Engineer: The target is a sulfhydryl oxidase, an enzyme that forms disulfide bonds. Its site is a mostly helical surface with an adjoining loop, and the binder is a nanobody.

Target sequence: MHSGCPLNRRELGRASWAFLHTMAAFYPEEATPEKQKEMEEFMWTFASVYPCGYCGDTTWQEMMRHPPQVKTRSEFTQWMCELHNEVNDRLGKEQFDCSKVEERWRTGPPDGSCK

Starting nanobody: QVQLVESGGGLVQAGGSLRLSCAASGYTGSYYAMGWFRQAPGKEREGVAAMNEDGGSILYADSVKGRFTISRDKGKNTVYLQMDSLKPEDTATYYCAAWLKLPGGRISLQWGQGTQVTVSS

This is the structural model for those sequences.
Amino acid sequence: MHSGCPLNRRELGRASWAFLHTMAAFYPEEATPEKQKEMEEFMWTFASVYPCGYCGDTTWQEMMRHPPQVKTRSEFTQWMCELHNEVNDRLGKEQFDCSKVEERWRTGPPDGSCK
Amino acid sequence: QVQLVESGGGLVQAGGSLRLSCAASGYTGSYYAMGWFRQAPGKEREGVAAMNEDGGSILYADSVKGRFTISRDKGKNTVYLQMDSLKPEDTATYYCAAWLKLPGGRISLQWGQGTQVTVSS
Repeated sequence: MHSGCPLNRRELGRASWAFLHTMAAFYPEEATPEKQKEMEEFMWTFASVYPCGYCGDTTWQEMMRHPPQVKTRSEFTQWMCELHNEVNDRLGKEQFDCSKVEERWRTGPPDGSCK
Repeated sequence: QVQLVESGGGLVQAGGSLRLSCAASGYTGSYYAMGWFRQAPGKEREGVAAMNEDGGSILYADSVKGRFTISRDKGKNTVYLQMDSLKPEDTATYYCAAWLKLPGGRISLQWGQGTQVTVSS
């Protein structure tokens, strides 16, 4: 990120997805009912306030089709990856392998290259 | 306590029409949006149509565009789903949904009890 310059749409999207995936990767292994409600409400709120209307509308539409899965970390990380892939598919972007979400967003590669 | 009451479901022949209604009560704060989901036996619940409070954003599932129309009454927390050119694939339980604005800006999603729509060949 260049100092003093606002993020463009692409850069904001990357930062936002990095946050969302990381948030999901550190979600409780099994969430309490209260945490489940909180996270569900967060996801709908996030989409409703996202500062790119088309981007937020696209995310909201996909969440209508596939509501947030928030009972466990495993469900939430998979749901987040699938959501991102649906958005990427609409944009003609490459798909991410959702079996790799823990490595990608929490633990890093097994060879330790991320230190 | 929020209550969402659906009405208007029933049995109809393919090509026919139905109009669903959903009235919300028991919440004195603001609504972000209202809409409709549906679920057929053995399938996931899917979004059908939604409309934000000021009417500026209307969303439809691709499978219903051009056939279904969501609308609302001014001054009431009531939404309607006009379903035209119905197909057997539209057979499902239809649920009203309301996205409430809670204090602090959080969104709470509330559901109705559902109304059955059956479209026969």

Analyst: Every structure and outcome here is predicted, and none is measured. Numbering runs sequentially along each chain, with no antibody scheme, and all edits are in the nanobody.

Engineer: Before I put L102F+L109A on the order sheet, does it hurt binding?

Analyst: Yes, predicted binding suffers. In CDR3, L102 has no stable contact, while L109 rests against target W44. Alanine may be too short to cover that ring, but this candidate cannot be placed reliably, so the cause is uncertain.

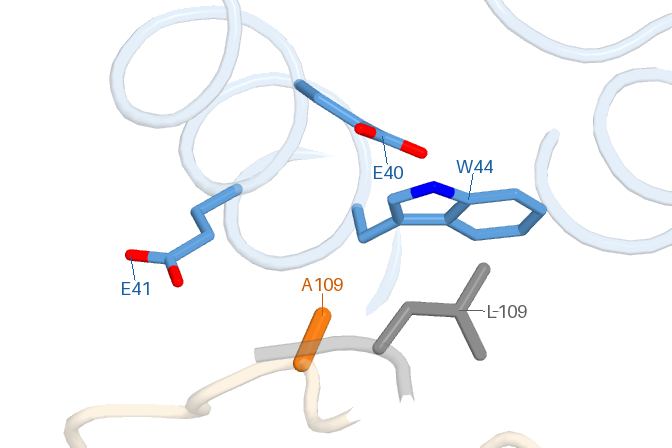
L109A near target E40, E41 and W44, with the old side chain gray, the new one orange and target residues blue. Only one of the repeated predictions is pictured each time, with dashes for its possible hydrogen bonds; some don't hold up in repeat predictions, and the text doesn't count them.

Engineer: Is L102V+I107S harmful or helpful to the complex?

Analyst: Harmful, by prediction. I107 in CDR3 lies against target W44 and T45, with a backbone hydrogen bond to T45. Small, polar serine plausibly gives up that hydrophobic packing, though there is no dependable pose to confirm it.

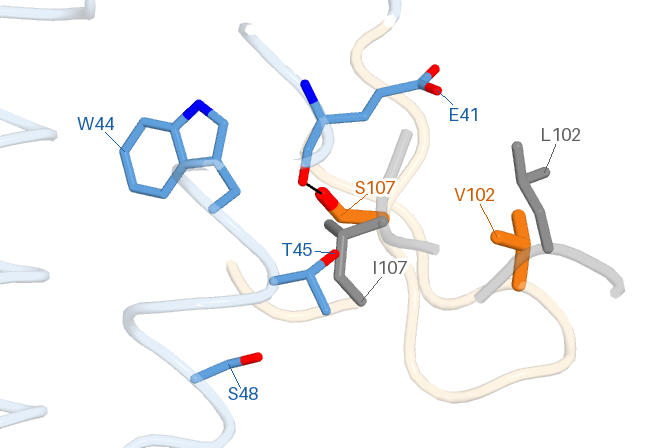
I107S and L102V, with target E41, W44, T45 and S48.

Engineer: Following G105L+R106E, how does the binder compare with the starting design?

Analyst: It is predicted to bind worse. These CDR3 residues only graze target T45, and R106 also target E41. The new contacts are unresolved, but glutamate could repel E41, and replacing glycine could restrict the loop.

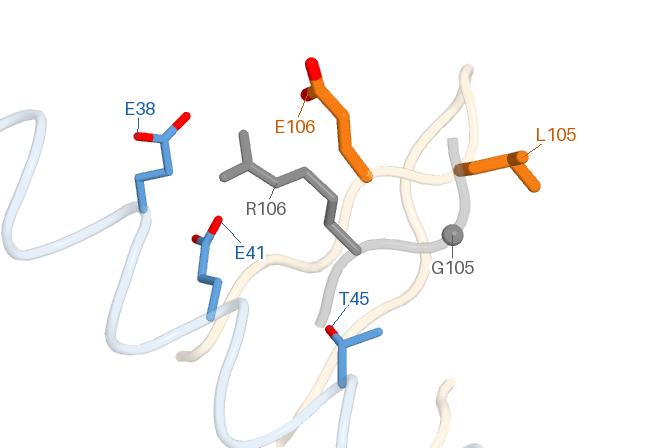
R106E and G105L laid onto the earlier pose, near target E38, E41 and T45.

Engineer: Would W99L+R106Y strengthen the grip?

Analyst: No, the modelled grip weakens. W99 in CDR3 touches target W44 and W60, a span that leucine probably cannot cover. No trustworthy pose emerges, and the starting sequence remains the working design.

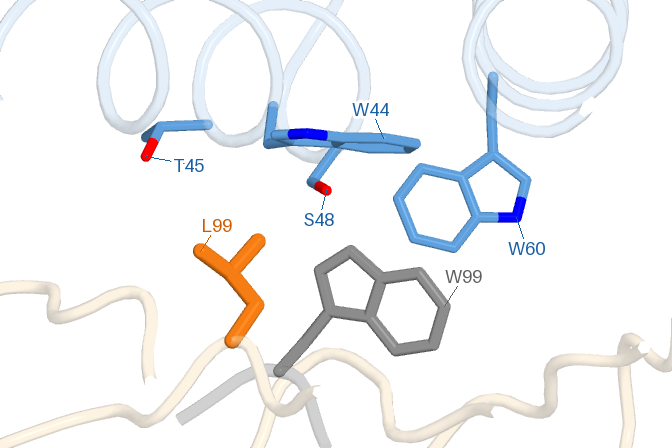
W99L among target W44, T45, S48 and W60.

Engineer: Would A33G+L59Y bind weaker than the working design, or stronger?

Analyst: Much stronger, the prediction says, so it becomes the working design. In CDR2, Y59 lies against target Q61 and M64, as leucine did. Glycine in CDR1 gives up alanine's contact with target W60, and binder L109 leaves target W44. Those contacts alone don't explain the gain. The broad ring may cover the helix better, or glycine may make room for W60.

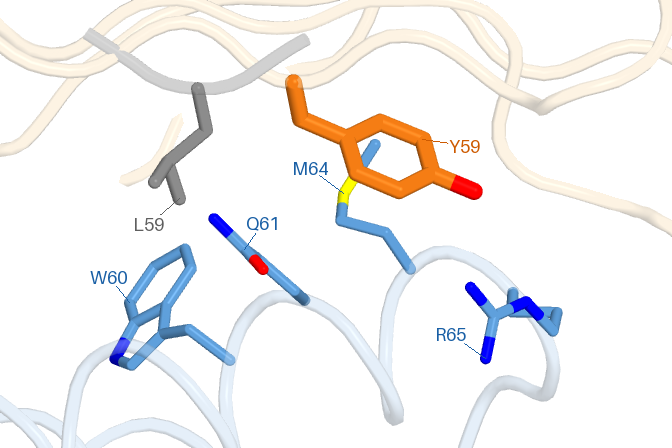
L59Y beside target W60, Q61, M64 and R65.

Engineer: Before I order S57K+R106L, does it hurt binding?

Analyst: No, it is predicted to help, and both edits carry forward. S57 in CDR2 has no steady partner, whereas lysine forms a salt bridge with target D57. Binder R106, by now paired with target E41, becomes a leucine that just brushes target T45. The new charge pair may be worth more than the old one.

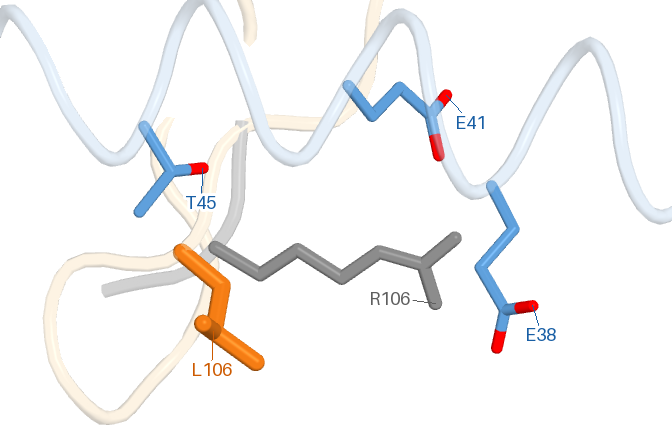
R106L near target E38, E41 and T45.

Engineer: Is Y59K+L109D harmful or helpful?

Analyst: Very harmful in the prediction, with no reliable pose. In the working design, Y59 covers target M64, while L109 leans on target E40 and makes backbone hydrogen bonds to target K37 and E41. Aspartate would put negative charge beside those glutamates, and lysine would remove the ring from M64.

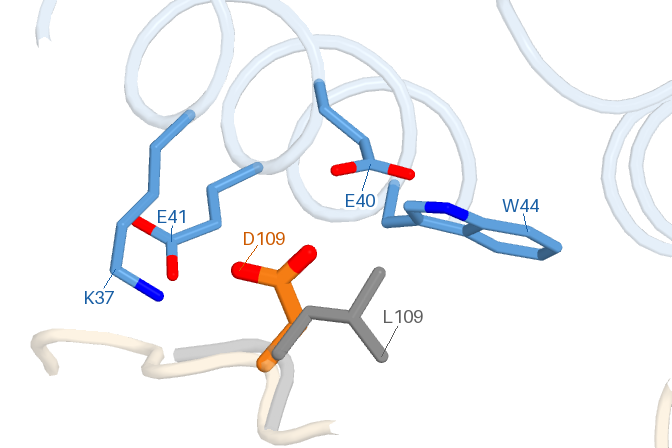
L109D laid onto the earlier pose, near target K37, E40, E41 and W44.

Engineer: Following Y32W+N52R, how does binding compare?

Analyst: It is predicted to be better, and this becomes the working design. In CDR1, W32 keeps tyrosine's contact with target W60 and adds target S48. In CDR2, N52 has no lasting contact, but arginine pairs with target D57 and lies against W60, which suits its flat, positive tip. Binder Y59 also gains W60 as W99 and I107 lose it, and I107 reaches target S48. Either edit could supply the benefit.

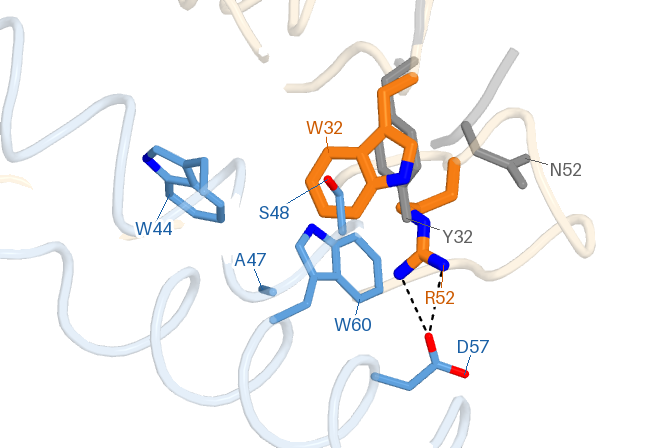
Y32W and N52R, with target W44, A47, S48, D57 and W60.

Engineer: Would Y59L+L106R strengthen the grip?

Analyst: No, the predicted grip is far weaker. Leucine still touches target W60, Q61 and M64, and arginine regains its salt bridge with target E41, although framework F37 loses target W44. Both edits restore starting residues, and I infer that touching the same neighbours need not mean fitting them equally well.

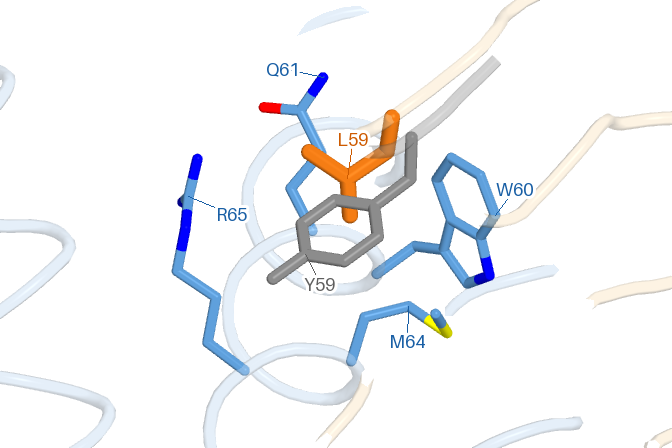
Y59L beside target W60, Q61, M64 and R65.

Engineer: Would W32Y+Y59E bind weaker or stronger?

Analyst: Far weaker, as modelled. Y32 keeps tryptophan's partners, but E59 holds only target Q61, losing W60 and M64. In the framework, F37 leaves target W44 and M64, and E44 loses its hydrogen bond to target H66. A carboxylate probably suits this largely nonpolar patch poorly.

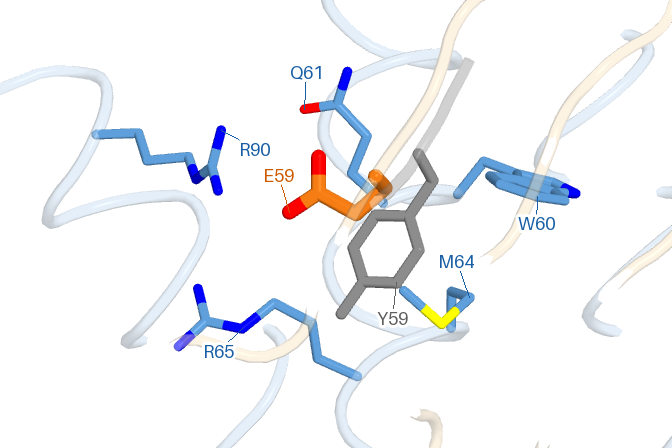
Y59E with target W60, Q61, M64, R65 and R90.

Engineer: Before Y59K+I107P goes on the order sheet, does it hurt binding?

Analyst: Yes, predicted binding suffers badly. Besides removing the binder's Y59 ring, it replaces the isoleucine lying on target W44, T45 and S48. Proline constrains the backbone and lacks an amide hydrogen, so it could disrupt the hydrogen bond to T45. Without a credible pose, that stays an inference.

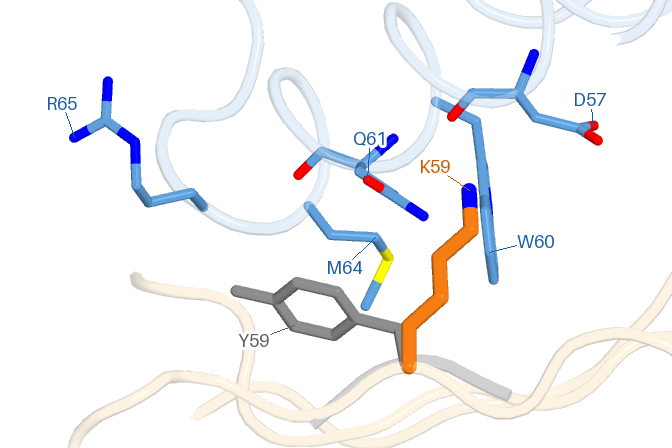
Y59K laid onto the earlier pose, near target D57, W60, Q61, M64 and R65.

Engineer: Is K57A+S108T harmful or helpful?

Analyst: Harmful, as computed. Alanine touches target D57, W60 and Q61 but cannot keep lysine's salt bridge. In CDR3, T108 turns a glancing contact with target E41 into a hydrogen bond, while binder L109 loses target E40 and E41. The added contacts apparently fail to repay the losses.

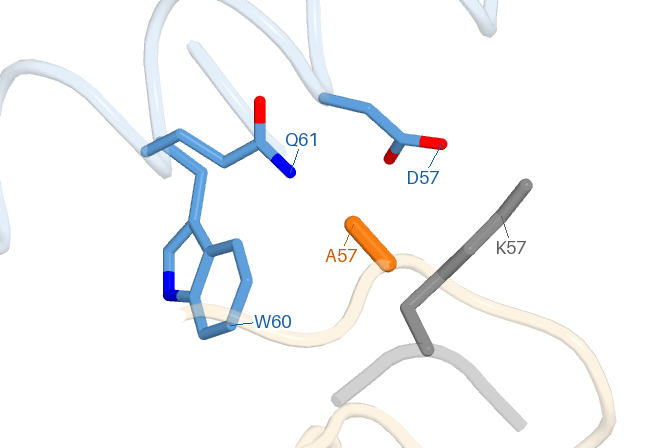
K57A beside target D57, W60 and Q61.

Engineer: Following Y59L+L109V, how does the candidate compare with the working design?

Analyst: It is expected to bind far worse. L59 keeps target W60 and Q61, but both it and binder W99 lose target M64. V109 stays on target E40, adds W44, and moves its backbone hydrogen bond from target E41 to K37. Poorer coverage of M64 may contribute.

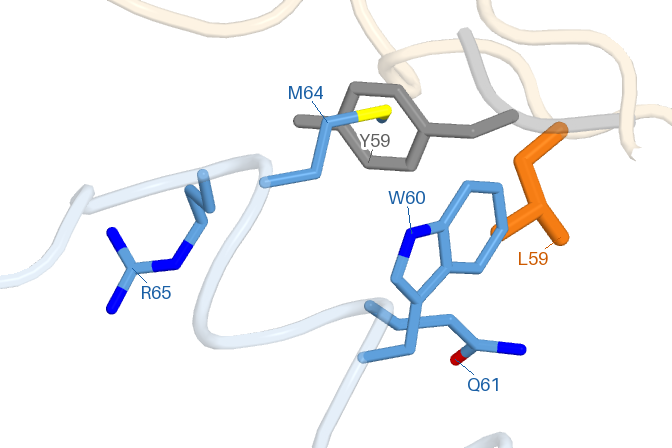
Y59L with target W60, Q61, M64 and R65.

Engineer: Would Y59H+Q110N strengthen the grip?

Analyst: No, it weakens in the model. Histidine retains target W60, Q61 and M64. In CDR3, N110 loses glutamine's faint touch on target K37, and L109 lets go of target E40 and E41. The drop is smaller than in the other candidates replacing Y59, perhaps because histidine keeps a flat ring, though the accompanying edits differ.

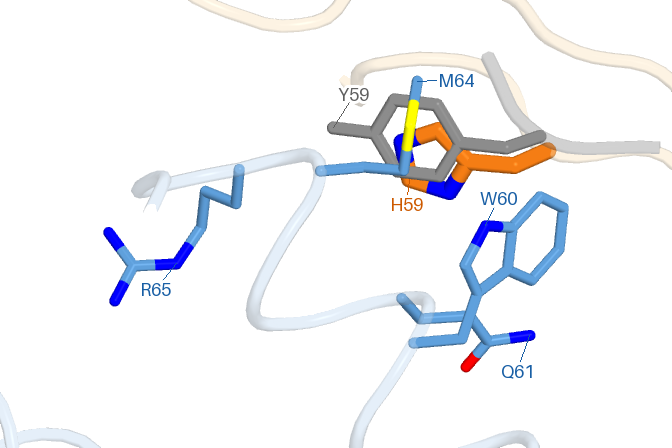
Y59H beside target W60, Q61, M64 and R65.

Engineer: Would W32R+W99M bind weaker or stronger?

Analyst: Much weaker, by prediction. R32 keeps target S48 but loses W60, and M99 keeps target W44 but loses M64. Each tryptophan seems to bridge neighbours that its narrower, more flexible replacement does not.

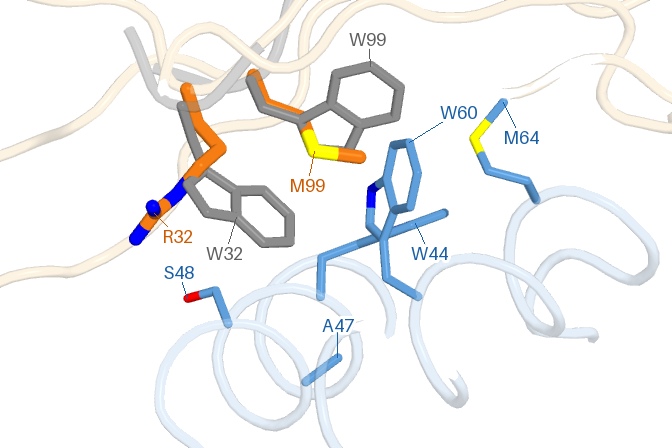
W32R and W99M, with target W44, A47, S48, W60 and M64.

Engineer: Before I order Y59E+L106R, does it hurt binding?

Analyst: Yes, predicted binding falls sharply. E59 keeps tyrosine's partners and forms a salt bridge with target R65, as does binder D62, while R106 pairs with target E41. However, binder K65 approaches the like charge of R65, and the framework contacts with target W44, M64 and H66 made by F37 and E44 disappear. Added salt bridges do not appear to make up for the altered fit.

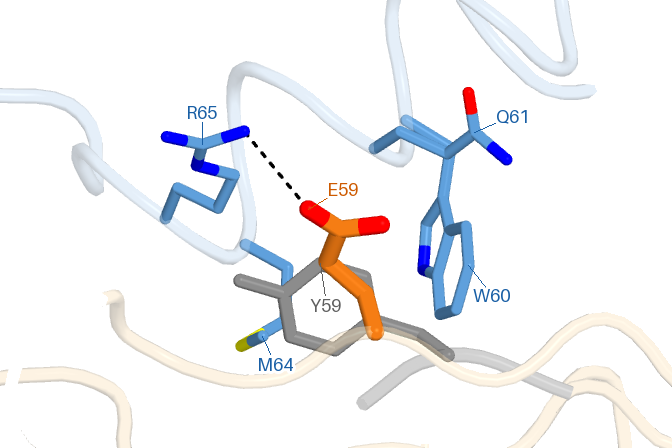
Y59E near target W60, Q61, M64 and R65.

Engineer: Is A50I+Y59E harmful or helpful?

Analyst: Very harmful, as modelled. In CDR2, I50 adds target W60 to alanine's contact with M64. E59 hydrogen-bonds to target Q61 and keeps M64 but loses W60, while binder F37 and W99 both leave M64. Extra bulk nearby seems no substitute for the tyrosine.

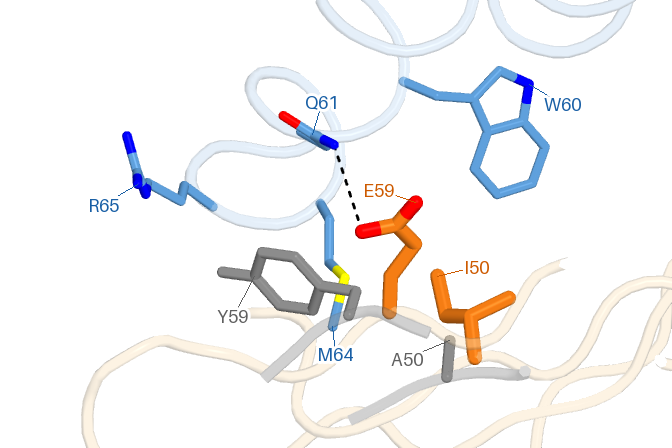
Y59E and A50I, with target W60, Q61, M64 and R65.

Engineer: Following I58S+L109R, how does binding compare?

Analyst: It is predicted to be far worse. Position 58 in CDR2 only skims the target either way. R109 replaces packing on target E40 with a salt bridge, but the nanobody shifts: its K57 loses the bridge to target D57, F37 leaves target W44, and I107 leaves target S48. The shift probably costs more than the new pair offers.

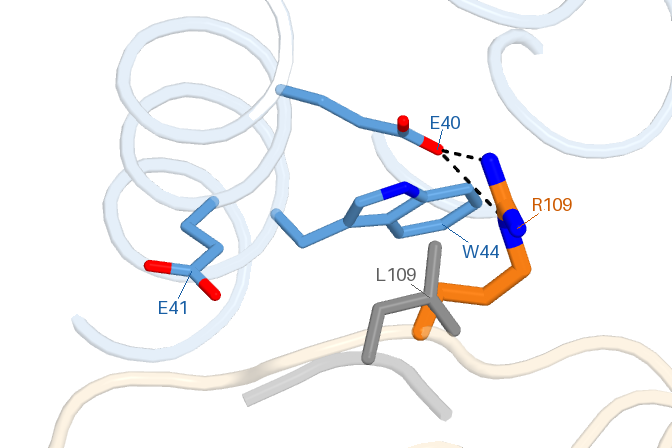
L109R near target E40, E41 and W44.

Engineer: Which design is best overall?

Analyst: The working design carrying Y32W+A33G+N52R+S57K+L59Y+R106L. It is predicted to bind far better than the start, with a confidently modelled interface.

Final sequence: QVQLVESGGGLVQAGGSLRLSCAASGYTGSYWGMGWFRQAPGKEREGVAAMREDGGKIYYADSVKGRFTISRDKGKNTVYLQMDSLKPEDTATYYCAAWLKLPGGLISLQWGQGTQVTVSS

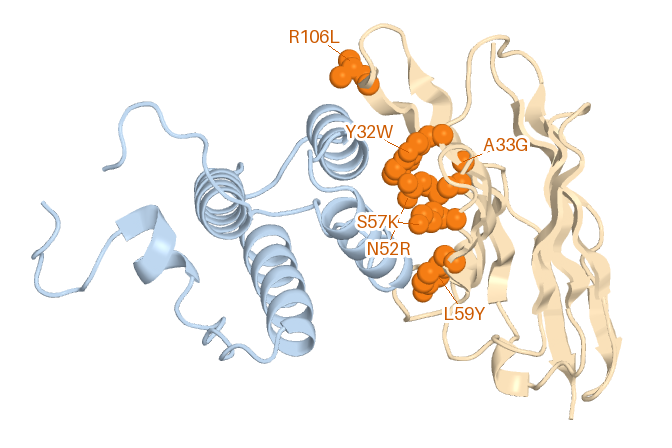
The whole final complex, with the target pale blue, the binder pale orange and side chains that differ from the start as orange spheres.

Engineer: What does this target want from a binder?

Analyst: The predictions favor broad aromatic and hydrophobic coverage of target W44, W60 and M64, supplied by binder W32, F37, Y59, W99 and I107. They also favor positive side chains at binder positions 52 and 57, facing target D57. Around that core, backbone hydrogen bonds join binder G47, I107 and L109 to target M64, T45 and E41 respectively, and binder E44 hydrogen-bonds to target H66.

Because edits come in pairs, no single residue's contribution is isolated. Tyrosine at binder position 59 has the most consistent support, since every candidate replacing it fares worse. The predictions also argue against trimming the tryptophans, putting serine or proline at 107, shortening or charging L109, and pursuing salt bridges to target E40, E41 or R65 at the expense of the central packing.